Side-chain swaps in a nanobody against a DUF4253 protein

The target was a DUF4253 domain-containing protein from the Bacillus cereus group.

Target sequence: MTQGNDQFDILTIQQTNGVNYEVSNIDVIFKLRKWNDRYPFIIIGADHDWVDAIFSALPTDEEMQSFAQEMYEFCPDIVEQGTESIEELVEEIKKTKKLFLWWD

Starting nanobody, numbered sequentially along the chain: QVKLQESGGGLVQPGGSLRLSCASSVPFAHIQDFGWYRQAPGKQRELVAGIFRNGHTIYADSVKGRFTISRDDAKNTVFLQMNSLTTEDTAVYYCNADSKRNYLYFDYWGQGTQVTVSS

Modelled complex:
Amino acid sequence: MTQGNDQFDILTIQQTNGVNYEVSNIDVIFKLRKWNDRYPFIIIGADHDWVDAIFSALPTDEEMQSFAQEMYEFCPDIVEQGTESIEELVEEIKKTKKLFLWWD
Amino acid sequence: QVKLQESGGGLVQPGGSLRLSCASSVPFAHIQDFGWYRQAPGKQRELVAGIFRNGHTIYADSVKGRFTISRDDAKNTVFLQMNSLTTEDTAVYYCNADSKRNYLYFDYWGQGTQVTVSS
């Protein structure tokens, strides 16, 4: 992992993407910058098919279900092959305070 | 209901320029971020350029140095200046915006404007 002047630089360097889901590198960067504007987080790692971040401010209880749905639509594997439900994704986010995406 | 209206498409020769506009029926204070996407026949729609609320811009590698996204908040309009066009730029171009209403975010899409680059 390399550190740049912008926390999103790692996504460019690693070319993080979800190619099997037609999610390009620029799609990942655009989406994460939008989400960071809403719910600040710090990216702690990324590779070609995953990104891991720690929320500085979680979505509120009122926003959390909708946000988890956005995460699922953008990155189906975190539910389909991970938590197996949106409700469990919400609970994992609350417990860990992490934003994690992975396209298998 | 929010409408995004693209304009400025058309037929242009290779090497030419076009400027696309996307006007919003809702003041930009309610719209957070914009993206320009394009879709060529038989291809997936792809992000071409984005402009974030904090002013940062992002471009697909295929258009860097040739395309410039900008916004004019006073006119509720976002622009895509396209220079040095090639036939590979032929596509329908769509404007996309996010709007926050209450505590939820909603995507809005324009109807698209055709850009054809042909000699």

All structures here were predicted, and the binding outcomes were computed from them rather than measured.

The first mutant, Y103W/L104I/Y105P, changed a stretch of CDR3 where Tyr103 lay against target Glu62 and Glu63, Leu104 grazed target Ser66, and Tyr105 rested on target Arg38. It was predicted to impair binding severely and could not be placed reliably on the target. Proline may have distorted the loop, although its effect could not be separated from the other swaps.

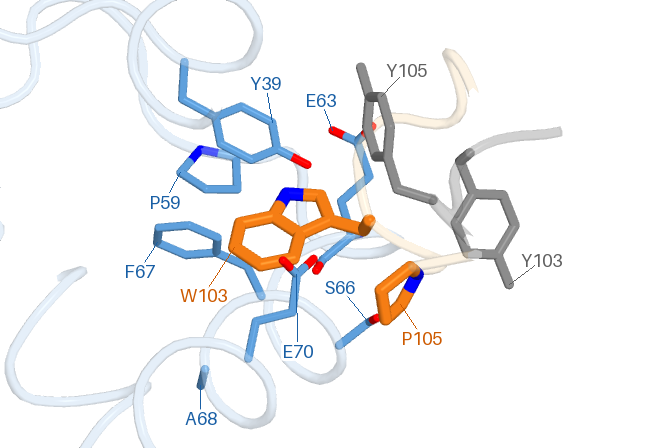
Y103W and Y105P laid onto the earlier pose near target Glu63, Ser66 and Glu70, with old side chains gray, new ones orange and target residues blue. In every panel, a dashed line is a polar contact in that particular model; the description keeps to bonds found in a majority of the models.

In F52D/Y59F/D98E, the original Phe52 of CDR2 contacted target Phe30, Arg33 and Lys34, Tyr59 brushed target Ile26, and Asp98 of CDR3 formed a salt bridge with target Arg38. Predicted binding diminished, and the pose became uncertain. Even with basic residues nearby, aspartate was probably a poor partner for the target's Phe30 ring.

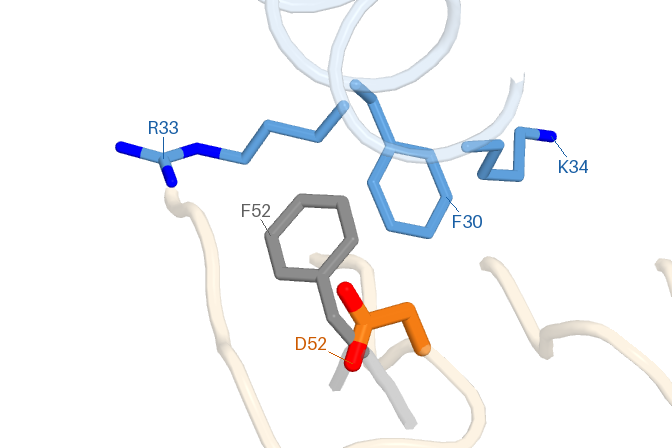
F52D beside target Phe30, Arg33 and Lys34.

F52L/I58V/Y103G trimmed three side chains: Phe52 on that same helical patch, Ile58 of CDR2 on target Ile26 and Phe30, and Tyr103 on the target's glutamate pair. This was predicted to improve binding, and the mutant became the running best. Leu52 kept the phenylalanine's partners, Val58 retained target Phe30, and Gly103 only skimmed target Glu63. Neither aromatic ring seemed necessary, though the contacts did not explain the gain.

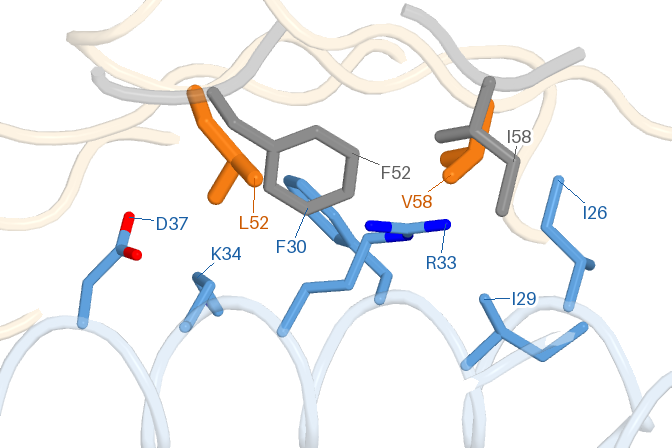
F52L and I58V against target Ile26, Phe30, Arg33 and Lys34.

Next came G35M/L52E/H56D. Gly35 in CDR1 had just reached target Phe30, Leu52 had covered that ring, and His56 in CDR2 had hydrogen-bonded to target Arg33. The swaps were predicted to diminish binding sharply, leaving no dependable pose. Burying a charge at position 52 was a plausible cost, as was crowding from methionine.

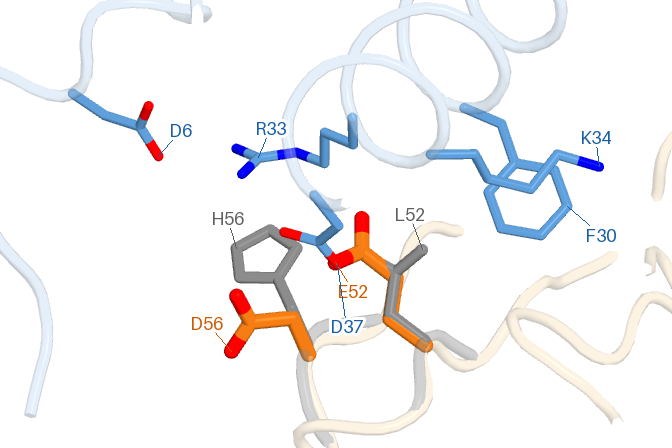
L52E and H56D laid onto the earlier pose near target Phe30, Arg33, Lys34 and Asp37.

V58L/L104I exchanged aliphatic residues at Val58, which touched target Phe30, and Leu104, at the edge of target Ser66. Predicted binding was essentially unchanged, so the running best stood. Leu58 reached target Ile26 as well as Phe30, and Ile104 sat more fully against target Ser66, but these added contacts apparently counted for little.

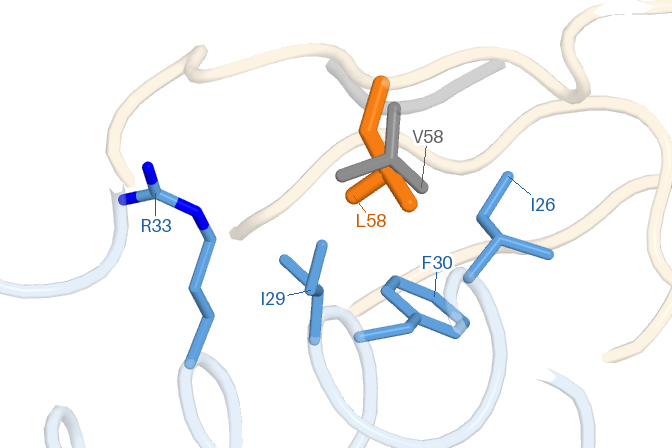
V58L near target Ile26, Ile29 and Phe30.

H56E/Y105A/D107E replaced His56, the partner of target Arg33, Tyr105, which lay on target Arg38, and Asp107, a CDR3 residue with no lasting contact. The combination was predicted to impair binding. Glu56 made a salt bridge with target Arg33 and binder Lys100 came against target Arg38, but Ala105 only grazed target Glu70 and Glu107 stayed unengaged. Losing the tyrosine's broad surface may have outweighed an exposed ion pair.

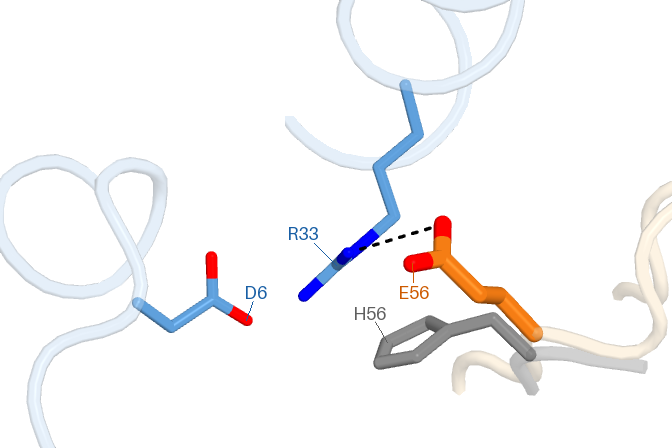
H56E with target Arg33 and Asp6.

With D33N/V58L/Y105R, the changes reached Asp33 in CDR1, which leaned on target Lys34 close to the like charge of target Asp37. Val58 and Tyr105 had met target Phe30 and Arg38, respectively. Modelled binding was greatly impaired, and no trustworthy complex emerged. Since Leu58 had been tolerated earlier, suspicion fell on the other swaps, especially an arginine placed beside the target's Arg38.

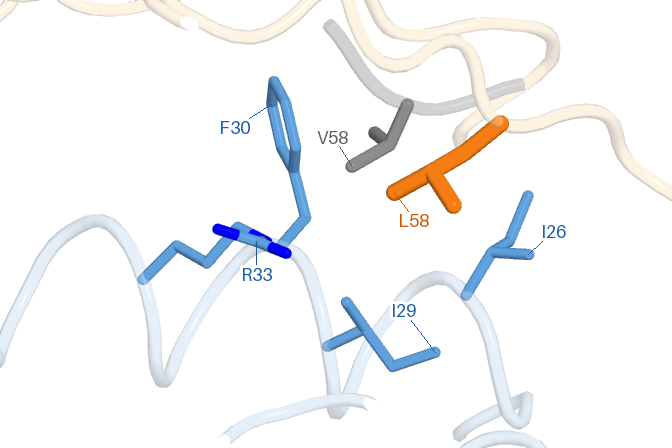
V58L beside target Ile26, Phe30 and Arg33.

D33W/H56E altered the binder's contacts with target Lys34 and Arg33, made by Asp33 and His56 respectively. It was predicted to diminish binding heavily, and the nanobody found no convincing position. Glu56 had been compatible with a defined pose before, so the likelier problem was an indole too bulky to fit against the helix.

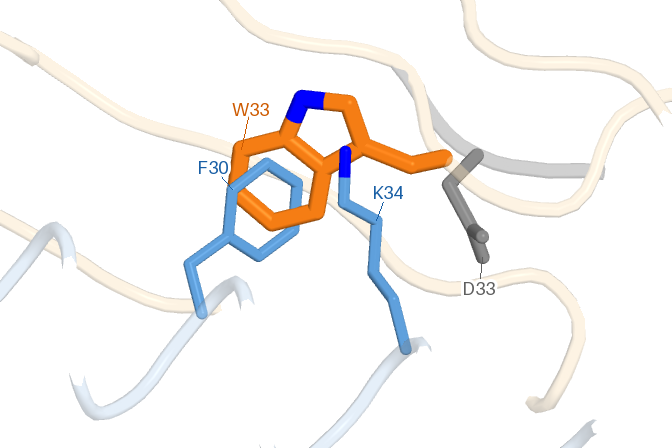
D33W laid onto the earlier pose by target Phe30 and Lys34.

The single swap D98Q neutralized an aspartate that, in the running best, formed salt bridges with target Lys34 and Arg38. Predicted binding diminished. Gln98 lost both bridges and kept only a glancing contact with target Lys34. With nothing else changed, this was good evidence that a carboxylate suited this basic stretch of helix.

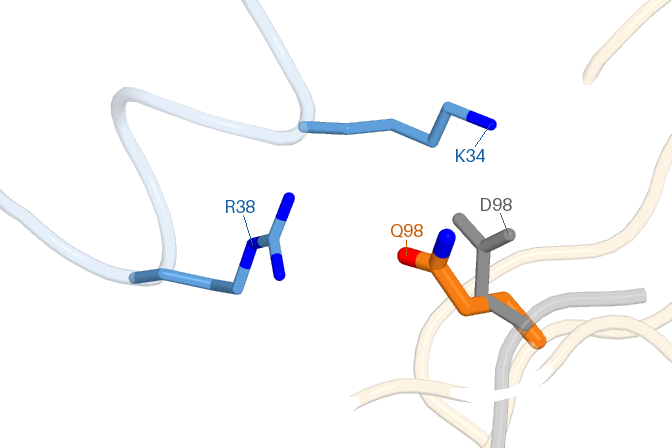
D98Q facing target Lys34 and Arg38.

G50F/N102K/L104T involved lightly engaged residues: Gly50 of CDR2 skimmed target Phe30, Asn102 of CDR3 had no consistent partner, and Leu104 brushed target Ser66. The mutant was predicted to impair binding drastically, and its placement was unresolved. Glycine may have been leaving room for the target's Phe30, space that a phenyl ring would fill.

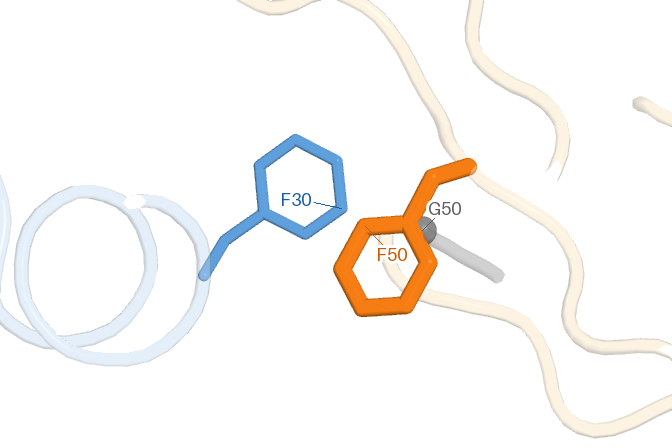
G50F next to target Phe30.

L104I was then tried alone, at the leucine bordering target Ser66. Computed binding held steady, and the swap was not kept. Ile104 made the same marginal contact, suggesting that side-chain branching mattered little here.

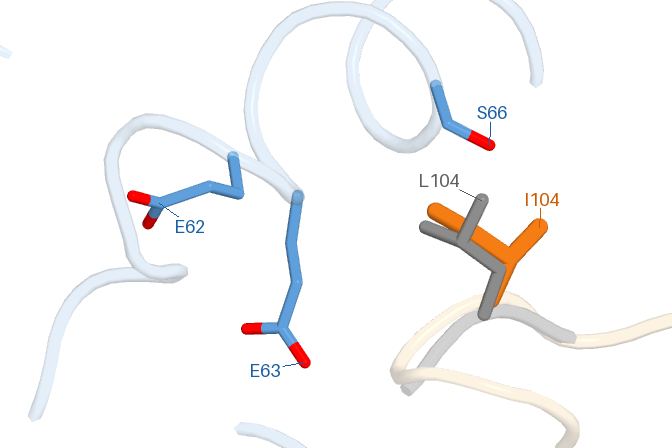
L104I near target Glu62, Glu63 and Ser66.

G50L/L52T/D98L changed Gly50 and Leu52, both facing target Phe30, along with the Asp98 that bridged target Lys34 and Arg38. Predicted binding was much diminished, with no credible pose. Removing the carboxylate had already been costly alone, and crowding at position 50 or less hydrophobic cover at 52 could have added to the loss.

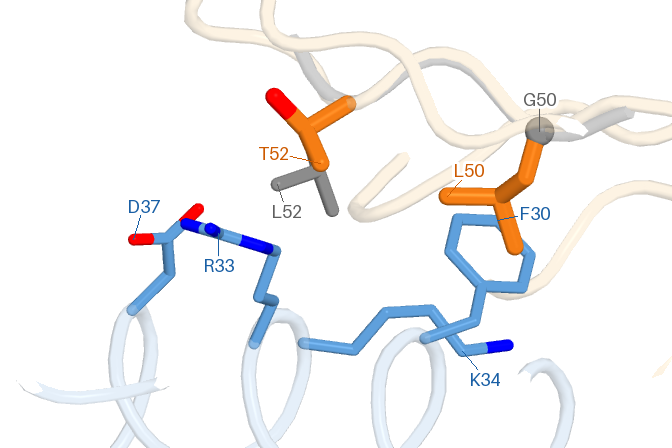
L52T and G50L laid onto the earlier pose near target Phe30, Arg33 and Lys34.

K100V replaced a CDR3 lysine that had no persistent contact with the target. It was predicted to boost binding and was carried into the running best. Val100 settled against target Arg38, and binder Tyr105 gained a contact with target Glu70. Valine probably offered a nonpolar surface to the arginine's aliphatic stem while removing a positive charge from its neighbourhood.

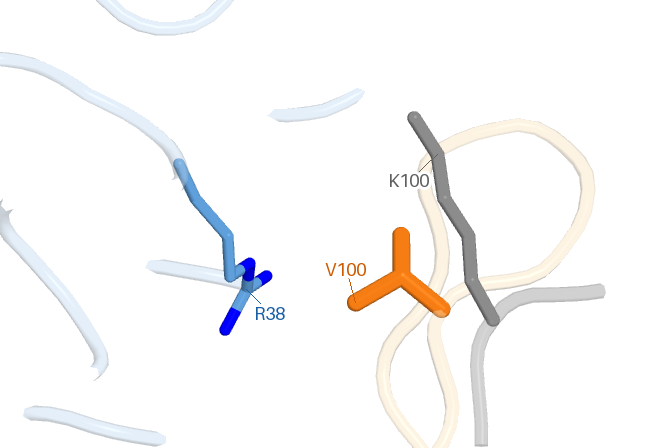
K100V beside target Arg38.

Before L52D/H56W/V100Q, Leu52 lay on target Phe30 and Arg33, His56 touched and hydrogen-bonded to that arginine, and Val100 met target Arg38. These swaps were predicted to impair binding badly, and the model gave no reliable arrangement. As in the earlier mutants with an acid at position 52, charge against the target's Phe30 was a likely contributor, though never tested alone.

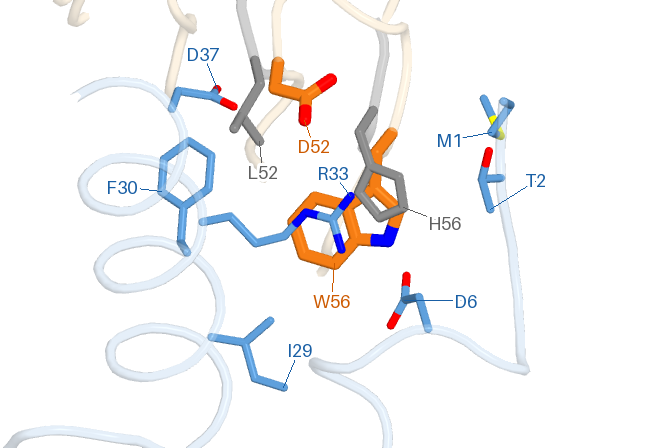
H56W and L52D among target Asp6, Phe30, Arg33 and Asp37.

F34Y/Y105L added a hydroxyl to the binder's Phe34, a CDR1 residue just touching target Phe30, and replaced Tyr105, which spanned target Arg38 and Glu70. Predicted binding improved, making this the running best. Tyr34 remained marginal and Leu105 kept target Glu70. Elsewhere, binder Gln32 met target Arg38, binder Asp33 reached target Phe30, and binder Gly103 made a backbone hydrogen bond to target Arg38. The smaller leucine may have let the loops close around that arginine, but neither swap was isolated.

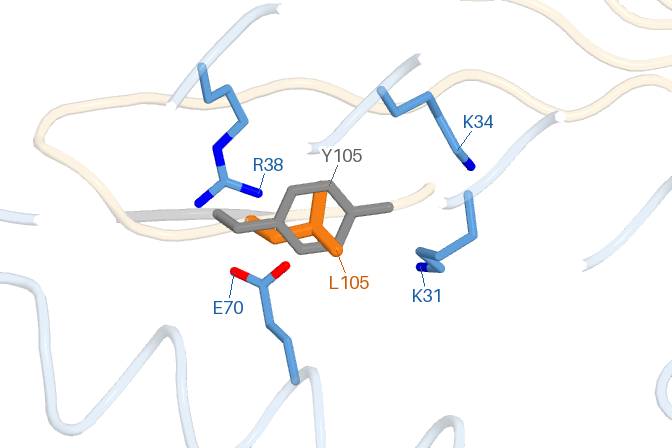
Y105L with target Lys31, Lys34, Arg38 and Glu70.

D33S/Y34F/H56V restored the binder's Phe34 at the fringe of target Phe30. It also replaced Asp33, by then touching that ring and salt-bridged to target Lys34, and His56, still hydrogen-bonded to target Arg33. The mutant was predicted to boost binding and became the running best. Ser33 contacted target Phe30 and Lys34, Phe34 stayed peripheral, Val56 lay against target Arg33, and Gly103 added a backbone hydrogen bond to target Ser66. Perhaps the lost polar interactions had scarcely repaid the cost of shedding water, though no one swap could be credited.

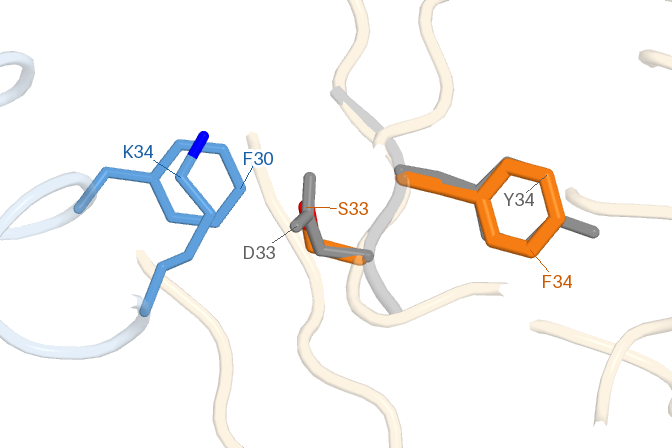
D33S and Y34F near target Phe30 and Lys34.

That mutant was the best overall. It differed from the start by D33S/F52L/H56V/I58V/K100V/Y103G/Y105L and was predicted to improve binding greatly, with a confidently modelled interface.

Final sequence: QVKLQESGGGLVQPGGSLRLSCASSVPFAHIQSFGWYRQAPGKQRELVAGILRNGVTVYADSVKGRFTISRDDAKNTVFLQMNSLTTEDTAVYYCNADSVRNGLLFDYWGQGTQVTVSS

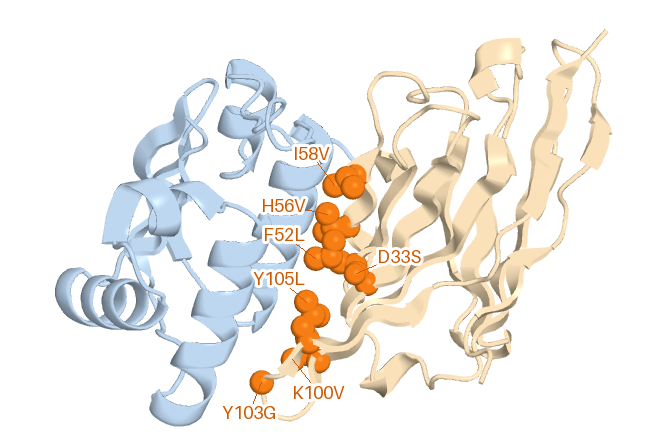
The final complex, with the target pale blue, the binder pale orange and side chains that differ from the start as orange spheres.

The predictions favored a binder that covered the target's Ile26, Phe30, Arg33 and Lys34 with moderately sized aliphatic side chains, here framework Leu47 and CDR2 Leu52, Val56 and Val58, with a small Ser33 alongside. They also favored an acid at binder position 98, where aspartate paired with target Lys34, and nonpolar Val100 against target Arg38. The rest of the preferred CDR3 arrangement had Gly103 making backbone hydrogen bonds to target Arg38 and Ser66, and Leu105 resting on target Glu70. Unchanged binder residues added hydrogen bonds, Gln32 to target Asp37 and the Lys34 backbone, and Gln44 to target Glu22.

The clearest thing to avoid was losing the charge of Asp98. On the weaker evidence of combined swaps, the predictions also disfavored acidic or polar residues at binder position 52, bulk at 33, 35 or 50, and proline, arginine or alanine at 105. Although the target helix carried several basic residues, most of its face was predicted to prefer compact nonpolar contacts to added negative charge.